# Fitting a nanobody to a DJ-1/PfpI family protein

A tyrosine stands on a helix of the target, among glutamates and near a patch of nonpolar strand residues. That target is a DJ-1/PfpI family protein from Paenibacillus odorifer, possibly a single domain of it, and the binder is a nanobody. Every structure and effect here comes from computational prediction, with no binding measured.

Target sequence: MRKEVLMFLSNGYADWESGYISAELNKPESEYKVSTVALTSDNVKSMGGFTVVPDYTIDSLPAQYEMLILIGGTGWKDNSAITPVIEKCLQESVPIAAICDATTFFG

Starting nanobody: QVQLQESGGGLVQAGGSLRLSCAASGNTSSIIGYGWYRQAPGKEREFVAGILIGLPNYADSVKGRFTISRDNAKNTVYLQMNSLKPEDTAVYYCAARDLMTGELYWGQGTQVTVSS

Here is the predicted structure of the unmutated complex.
Amino acid sequence: MRKEVLMFLSNGYADWESGYISAELNKPESEYKVSTVALTSDNVKSMGGFTVVPDYTIDSLPAQYEMLILIGGTGWKDNSAITPVIEKCLQESVPIAAICDATTFFG
Amino acid sequence: QVQLQESGGGLVQAGGSLRLSCAASGNTSSIIGYGWYRQAPGKEREFVAGILIGLPNYADSVKGRFTISRDNAKNTVYLQMNSLKPEDTAVYYCAARDLMTGELYWGQGTQVTVSS
Repeated sequence: MRKEVLMFLSNGYADWESGYISAELNKPESEYKVSTVALTSDNVKSMGGFTVVPDYTIDSLPAQYEMLILIGGTGWKDNSAITPVIEKCLQESVPIAAICDATTFFG
Repeated sequence: QVQLQESGGGLVQAGGSLRLSCAASGNTSSIIGYGWYRQAPGKEREFVAGILIGLPNYADSVKGRFTISRDNAKNTVYLQMNSLKPEDTAVYYCAARDLMTGELYWGQGTQVTVSS
């Protein structure tokens, strides 16, 4: 059984961060599988222009998952609605990985 | 410009344990993951264990026996090897993946020899 990892995507997310991590974790031999999460059920547009339909919203998360991954991008101040999910992860000792390198390209 | 230095290799009897260390130096700010690979004489280098953003993953041949971990404060990655078998004899290499360039950096390797 593969362990579920949640990848949070918001408009303007960095394709190279999400693409590399999800491709590696979703390999057939991996112990993990990646599902996407967004603030709402609306489609999410990447920095590179791809449109993604999220697997979950912050209101529809699975009961258990191994990690929450926060993908960087140009809109992070607008994502305050993720705060309750982050707080729950901290309370339950679910690891959070934040990938911030993309923001250095845009000031 | 990441340098990797392995240590902890040596000779051990079957059933024994060793802990390998990999110290990373230089600009590690875009390193997304670390891994251990091994190469036995006459064989190709093979994946042993990796840690990507804190998520460990293992080759089937070592699951349950080896544990990869990272100490962020020391910028060091470890491979705890338990229940060692003669088949584990190899040179073990540390590797690091740069997210921004896609480059894979390698250490020089450390010899592990498991005697029966």

Residues are numbered sequentially along each chain, without an antibody numbering scheme. Substitutions are always in the binder, and each trial is compared with the parent sequence, the best design so far.

## Trial 1

What does p.Ser30Asn/p.Leu55Met/p.Arg97Asn do? Binder Ser30 has no steady contact, Leu55 in CDR2 nestles against target Val5, Leu25, Tyr32 and Met67, and Arg97 in CDR3 touches and hydrogen-bonds to target Tyr20.

The modelled interaction gets weaker, and the parent sequence stays. No reliable pose emerges. Altering Leu55 or Arg97 is the likelier cause, since both touch the target.

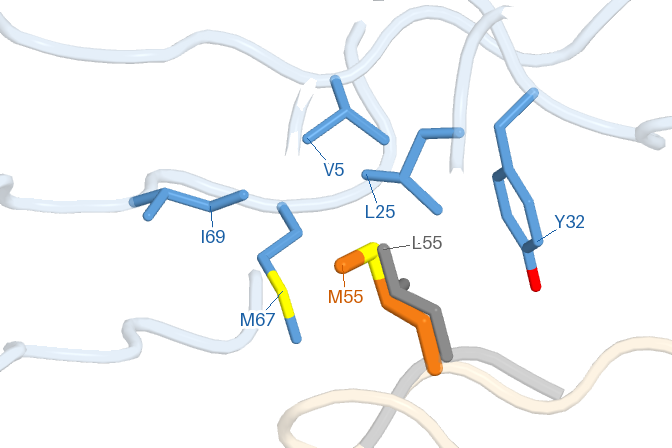
Binder p.Leu55Met near target Val5, Leu25, Tyr32 and Met67, with the old side chain gray, the new one orange and target residues blue. In every panel, a dashed line is a polar contact in that particular model; a bond that most other predictions lack is treated as absent in the text.

## Trial 2

How does p.Pro56Tyr fare in CDR2, where the proline's backbone hydrogen-bonds to target Tyr32?

It is predicted to be very harmful and is dropped. The binder has no dependable placement. Proline restricts backbone rotation, so it may hold this loop in a shape that suits the target.

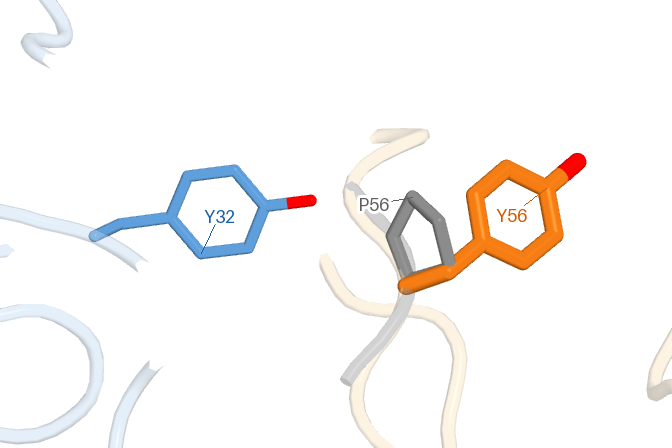
Binder p.Pro56Tyr beside target Tyr32.

## Trial 3

What happens when p.Pro56Phe puts a ring without a hydroxyl at that same backbone contact with target Tyr32?

This is expected to reduce affinity, though less than tyrosine, and is also discarded. The pose is again uncertain. The hydroxyl cannot be the whole problem, which points to aromatic bulk or the missing proline.

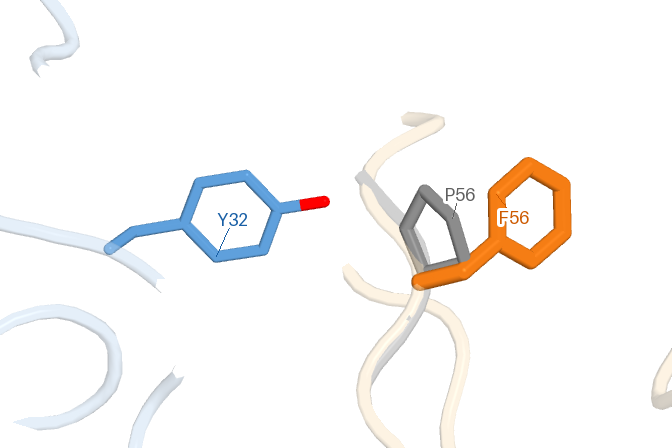
Binder p.Pro56Phe beside target Tyr32.

## Trial 4

What follows from p.Pro56Ala/p.Leu99Glu/p.Met100Tyr? Binder Pro56 bonds to target Tyr32, while in CDR3 Leu99 rests on target Glu17 and Tyr20, and Met100 grazes target Trp16 and Asp101.

The modelled interaction gets much weaker, so none is kept. No clear binding arrangement remains. The new glutamate may repel target Glu17, and alanine may loosen CDR2, but these effects cannot be separated.

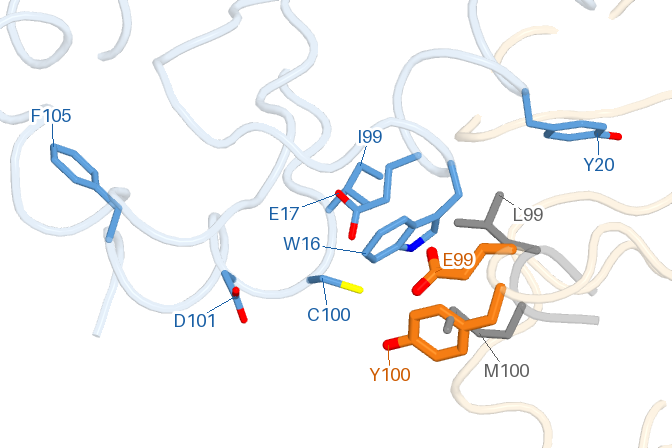
Binder p.Leu99Glu/p.Met100Tyr near target Trp16, Glu17, Tyr20 and Asp101.

## Trial 5

What is the effect of p.Leu55Trp, which enlarges the side chain lying among target Val5, Leu25, Tyr32 and Met67?

A large drop in affinity is expected, and leucine stays. The model cannot place this variant with confidence. Tryptophan is hydrophobic too, but its rigid double ring is probably too big for the pocket.

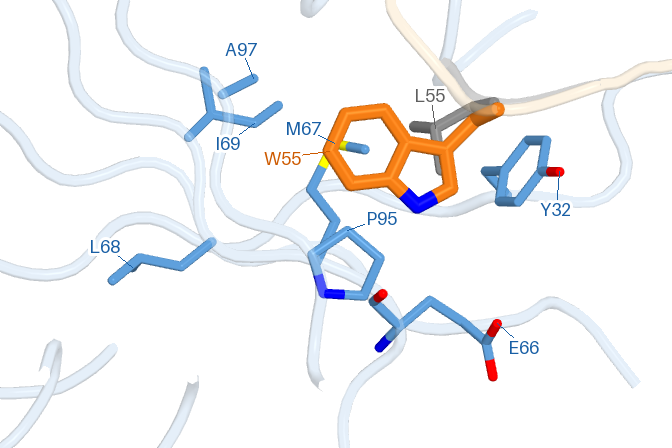
Binder p.Leu55Trp, laid onto the parent sequence's pose, near target Tyr32, Met67, Ile69 and Ala97.

## Trial 6

How does the interface respond to p.Ile32Phe/p.Gly33Lys/p.Leu52Val? In CDR1, Ile32 lies on target Tyr20 and Ile21, and Gly33 makes no lasting contact. In CDR2, Leu52 meets target Glu24 and Leu25.

The set is predicted to be very helpful and becomes the parent sequence. Binder Phe32 keeps the old contacts and adds target Glu24, while Val52 retains leucine's partners. Binder Lys33 forms a salt bridge with Glu24, despite lying near target Lys27.

Binder Arg97 also switches from target Tyr20 to a salt bridge with Glu24, Leu99 reaches target Ile21, and Ile53 leaves target Ala97. Charge pairing and broader packing plausibly explain the gain, though no substitution is tested alone.

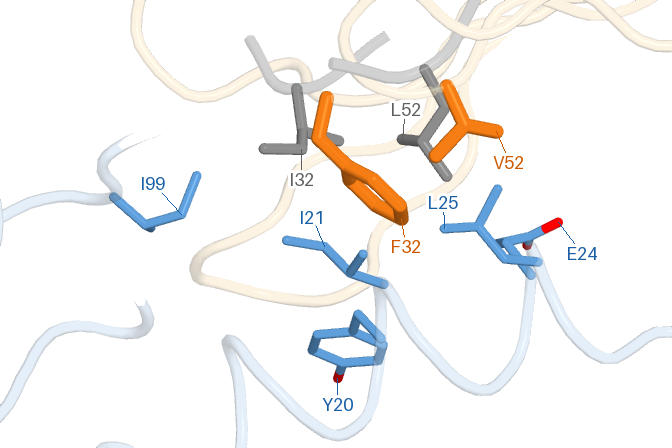
Binder p.Leu52Val/p.Ile32Phe near target Tyr20, Ile21, Glu24 and Leu25.

## Trial 7

What comes of p.Asn57Tyr, given that this CDR2 asparagine touches target Ser30 and hydrogen-bonds to the backbone of target Glu31?

The modelled interaction gets stronger, and the tyrosine is carried forward. Its ring spreads across target Glu29, Ser30, Glu31 and Tyr32. Binder framework residues join in, Phe47 against Glu29 and Lys63 in a salt bridge with Glu31, while Val52 loses target Glu24. The wider contact seems to outweigh the lost hydrogen bond.

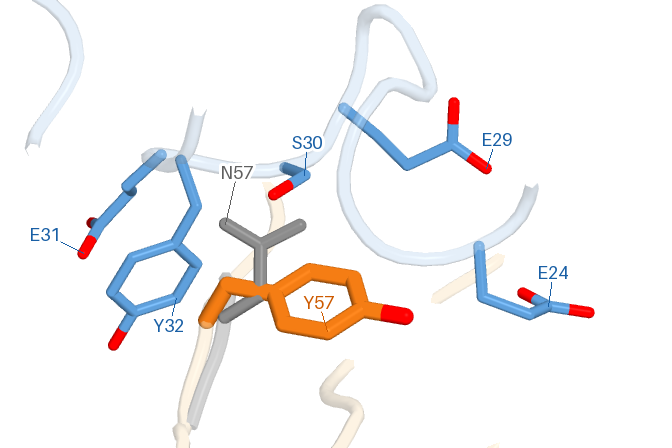
Binder p.Asn57Tyr beside target Glu29, Ser30, Glu31 and Tyr32.

## Trial 8

Where does p.Ile53Phe/p.Tyr57Leu/p.Thr101His/p.Gly102Thr lead? Binder Ile53 contacts target Met67 and Ile69, and Tyr57 covers target Glu29 through Tyr32. In CDR3, Thr101 has a backbone hydrogen bond to target Tyr20, which Gly102 only brushes.

The combination is expected to reduce affinity and is set aside. Binder Phe53 reaches target Ile21, Met67, Ala97 and Ile99, but Leu57 meets only target Leu25, and His101 and Thr102 merely skim Tyr20. The Phe47 contact and Lys63 salt bridge disappear, as does binder Met100's contact with target Trp16. These losses probably outweigh any extra packing.

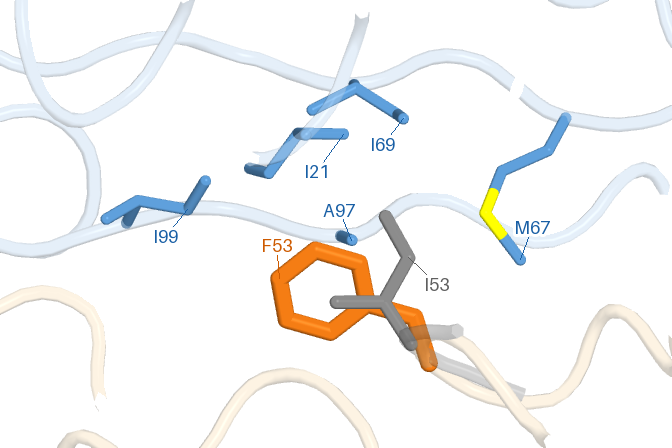
Binder p.Ile53Phe among target Ile21, Met67, Ile69, Ala97 and Ile99.

## Trial 9

What about p.Ile53Phe/p.Leu55Asp/p.Gly102Pro? Binder Ile53 sits against target Met67 and Ile69, Leu55 fills the pocket by target Val5 and Leu25, and Gly102 lightly touches target Tyr20.

This is predicted to be very harmful, leaving the parent sequence unchanged. No trustworthy pose is found. Burying aspartate's charge among nonpolar residues is a likely cost, although the other substitutions may contribute.

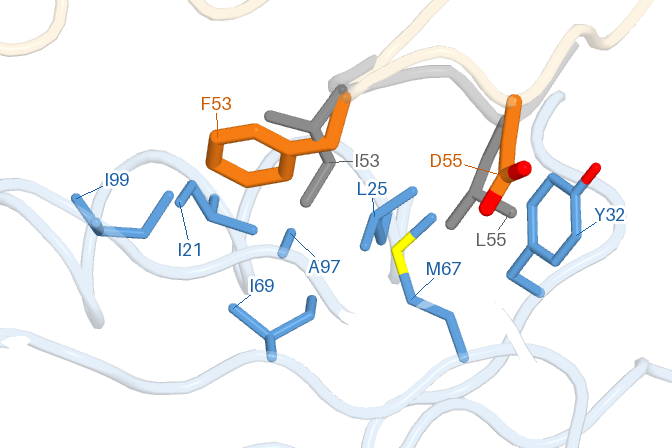
Binder p.Leu55Asp/p.Ile53Phe, laid onto the parent sequence's pose, near target Leu25, Tyr32, Met67 and Ile69.

## Trial 10

Does p.Thr28Ile/p.Gly54Thr/p.Glu103Ala/p.Leu104Glu matter? These positions span all three CDRs, and none has steady contact with the target.

The set is expected to enhance affinity and forms the new parent sequence. Binder Thr54 just reaches target Met67, and Ile53 regains target Ala97, while the other new residues stay clear. These small contact changes do not readily explain the gain.

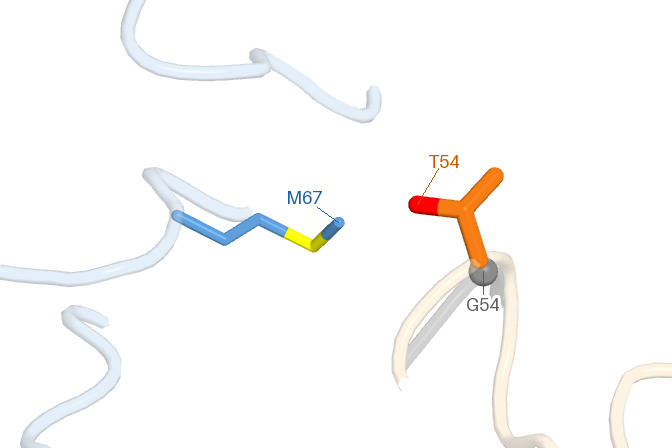
Binder p.Gly54Thr beside target Met67.

## Trial 11

What does p.Ser29Asp do at a CDR1 position without persistent target contact?

It is predicted to be harmless but offers no advantage, so it is not adopted. The aspartate also stays away from the target, probably in solvent. A backbone hydrogen bond appears between binder Tyr58 and target Glu31, without evident benefit.

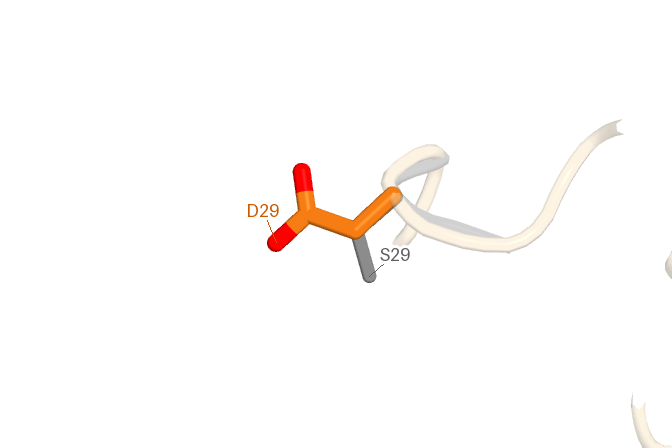
Binder p.Ser29Asp, with no target residue close enough to draw.

## Trial 12

How does p.Leu55Asn/p.Tyr58Phe/p.Arg97Leu turn out? Binder Leu55 occupies its nonpolar pocket, and Tyr58 grazes target Glu29 and Glu31. Binder Arg97 now both leans on target Tyr20 and pairs with Glu24, near Lys27.

The modelled interaction becomes far weaker, and the variant is rejected. Its placement is unresolved. A polar amide in the pocket and the removal of a positive charge could each be responsible.

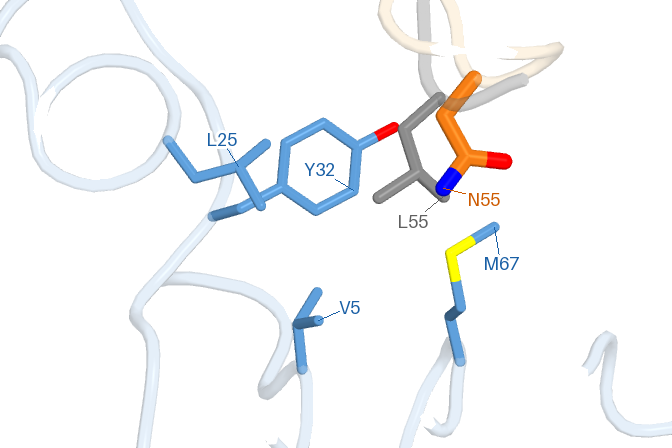
Binder p.Leu55Asn, laid onto the parent sequence's pose, among target Val5, Leu25, Tyr32 and Met67.

## Trial 13

What results from p.Phe32His/p.Leu55Val/p.Arg97Lys? Binder Phe32 covers target Tyr20, Ile21 and Glu24, Leu55 sits in its pocket, and Arg97 contacts Tyr20 and Glu24.

Affinity is expected to fall sharply, so the parent sequence stands. The model settles on no convincing pose. Valine may be too short for the pocket and histidine too polar for the helix face, but neither is isolated.

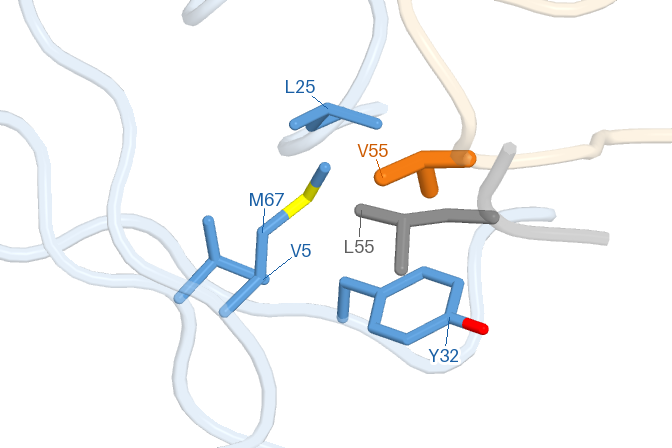
Binder p.Leu55Val among target Val5, Leu25, Tyr32 and Met67.

## Trial 14

What does p.Ser30Asn do alone, replacing a CDR1 serine that has no stable target contact?

The modelled interaction is essentially unchanged, and serine is retained. Asparagine makes no steady contact either. Although the parent sequence differs, this suggests that trial 1's loss came from its other substitutions.

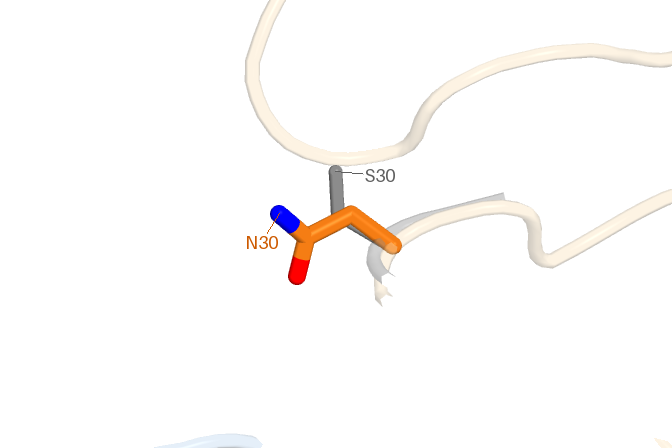
Binder p.Ser30Asn, with no target residue near enough to show.

## Trial 15

What is the result of p.Pro56Thr/p.Arg97Lys/p.Leu99Gly/p.Thr101Asn? The backbones of binder Pro56 and Thr101 bond to target Tyr32 and Tyr20, respectively. Binder Arg97 meets target Tyr20 and Glu24, and Leu99 lies across target Glu17, Tyr20 and Ile21.

The substitutions are predicted to be harmful together and are not kept. Both backbone bonds survive, and binder Gly102 gains one to Tyr20. Binder Lys97 keeps the Glu24 salt bridge but leaves Tyr20, while Gly99 only skims target Trp16, Glu17 and Tyr20. Thinner packing on the helix is a plausible cause, perhaps alongside the loss of proline's rigidity.

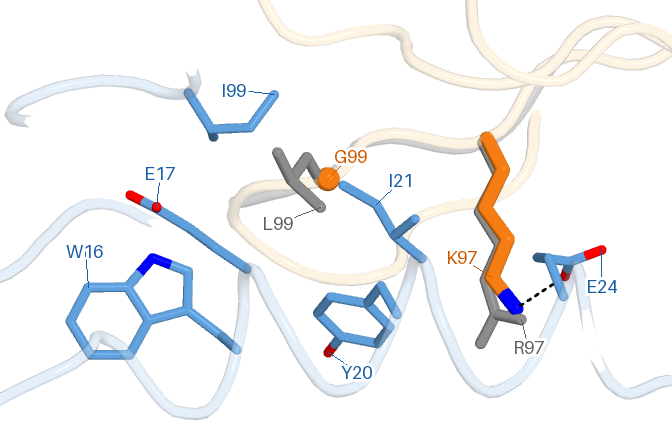
Binder p.Leu99Gly/p.Arg97Lys near target Glu17, Tyr20, Ile21 and Glu24.

## Trial 16

What changes with p.Thr54Ile/p.Tyr58Thr/p.Arg97Trp/p.Leu99Arg? Binder Thr54 brushes target Met67, and Tyr58 brushes target Glu29 and Glu31. Binder Arg97 and Leu99 both rest on target Tyr20, with Arg97 also bridging to Glu24 and Leu99 touching Glu17 and Ile21.

The modelled interaction weakens, and the parent sequence is retained. Binder Ile54 meets target Met67 and Pro95, Thr58 remains marginal, and Arg99 forms a salt bridge with target Glu17 while touching target Ile99. Binder Ile53 adds target Ile21, and Gly102 bonds to Tyr20. However, Trp97 has no steady contact, so the additions apparently cannot replace what arginine and leucine supplied.

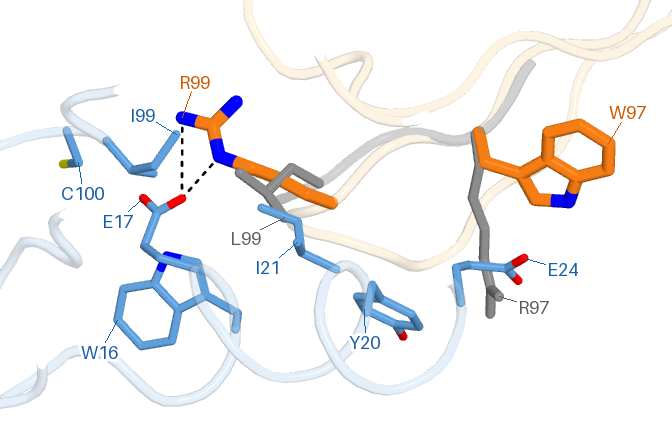
Binder p.Leu99Arg/p.Arg97Trp near target Glu17, Tyr20, Glu24 and Ile99.

## What the target wants

The best design combines the substitutions of trials 6, 7 and 10. It has a confidently modelled interface and is predicted to bind far more strongly than the starting nanobody.

Final nanobody: QVQLQESGGGLVQAGGSLRLSCAASGNISSIFKYGWYRQAPGKEREFVAGIVITLPYYADSVKGRFTISRDNAKNTVYLQMNSLKPEDTAVYYCAARDLMTGAEYWGQGTQVTVSS

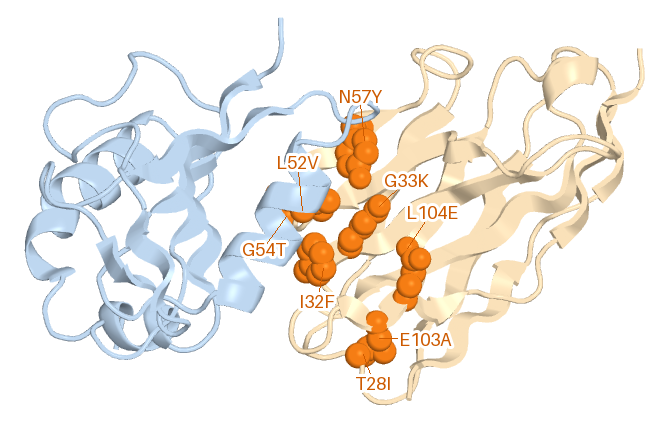
The final complex, with the target pale blue, the binder pale orange and side chains that differ from the start as orange spheres.

In CDR2, the predictions favor medium-sized aliphatic side chains: Val52 against target Leu25, Ile53 against target Met67, Ile69 and Ala97, and Leu55 among target Val5, Leu25, Tyr32 and Met67. They also favor Pro56, with its backbone bond to target Tyr32, and the broad ring of Tyr57 along the target's acidic loop, supported by framework Phe47 and Lys63.

On the target helix, the predictions favor nonpolar cover for Tyr20 and Ile21 from binder Phe32 and Leu99, and positive charge facing Glu24 from binder Lys33 and Arg97. Binder Met100 adds contact with target Trp16, and Thr101 a backbone bond to Tyr20. Most of these preferences rest on grouped substitutions.

The clearest things to avoid are tryptophan at binder position 55 and aromatic rings at 56, each predicted to be harmful alone. With less certainty, the predictions also disfavor any other replacement tried for binder Leu55, and giving up Arg97 or Leu99.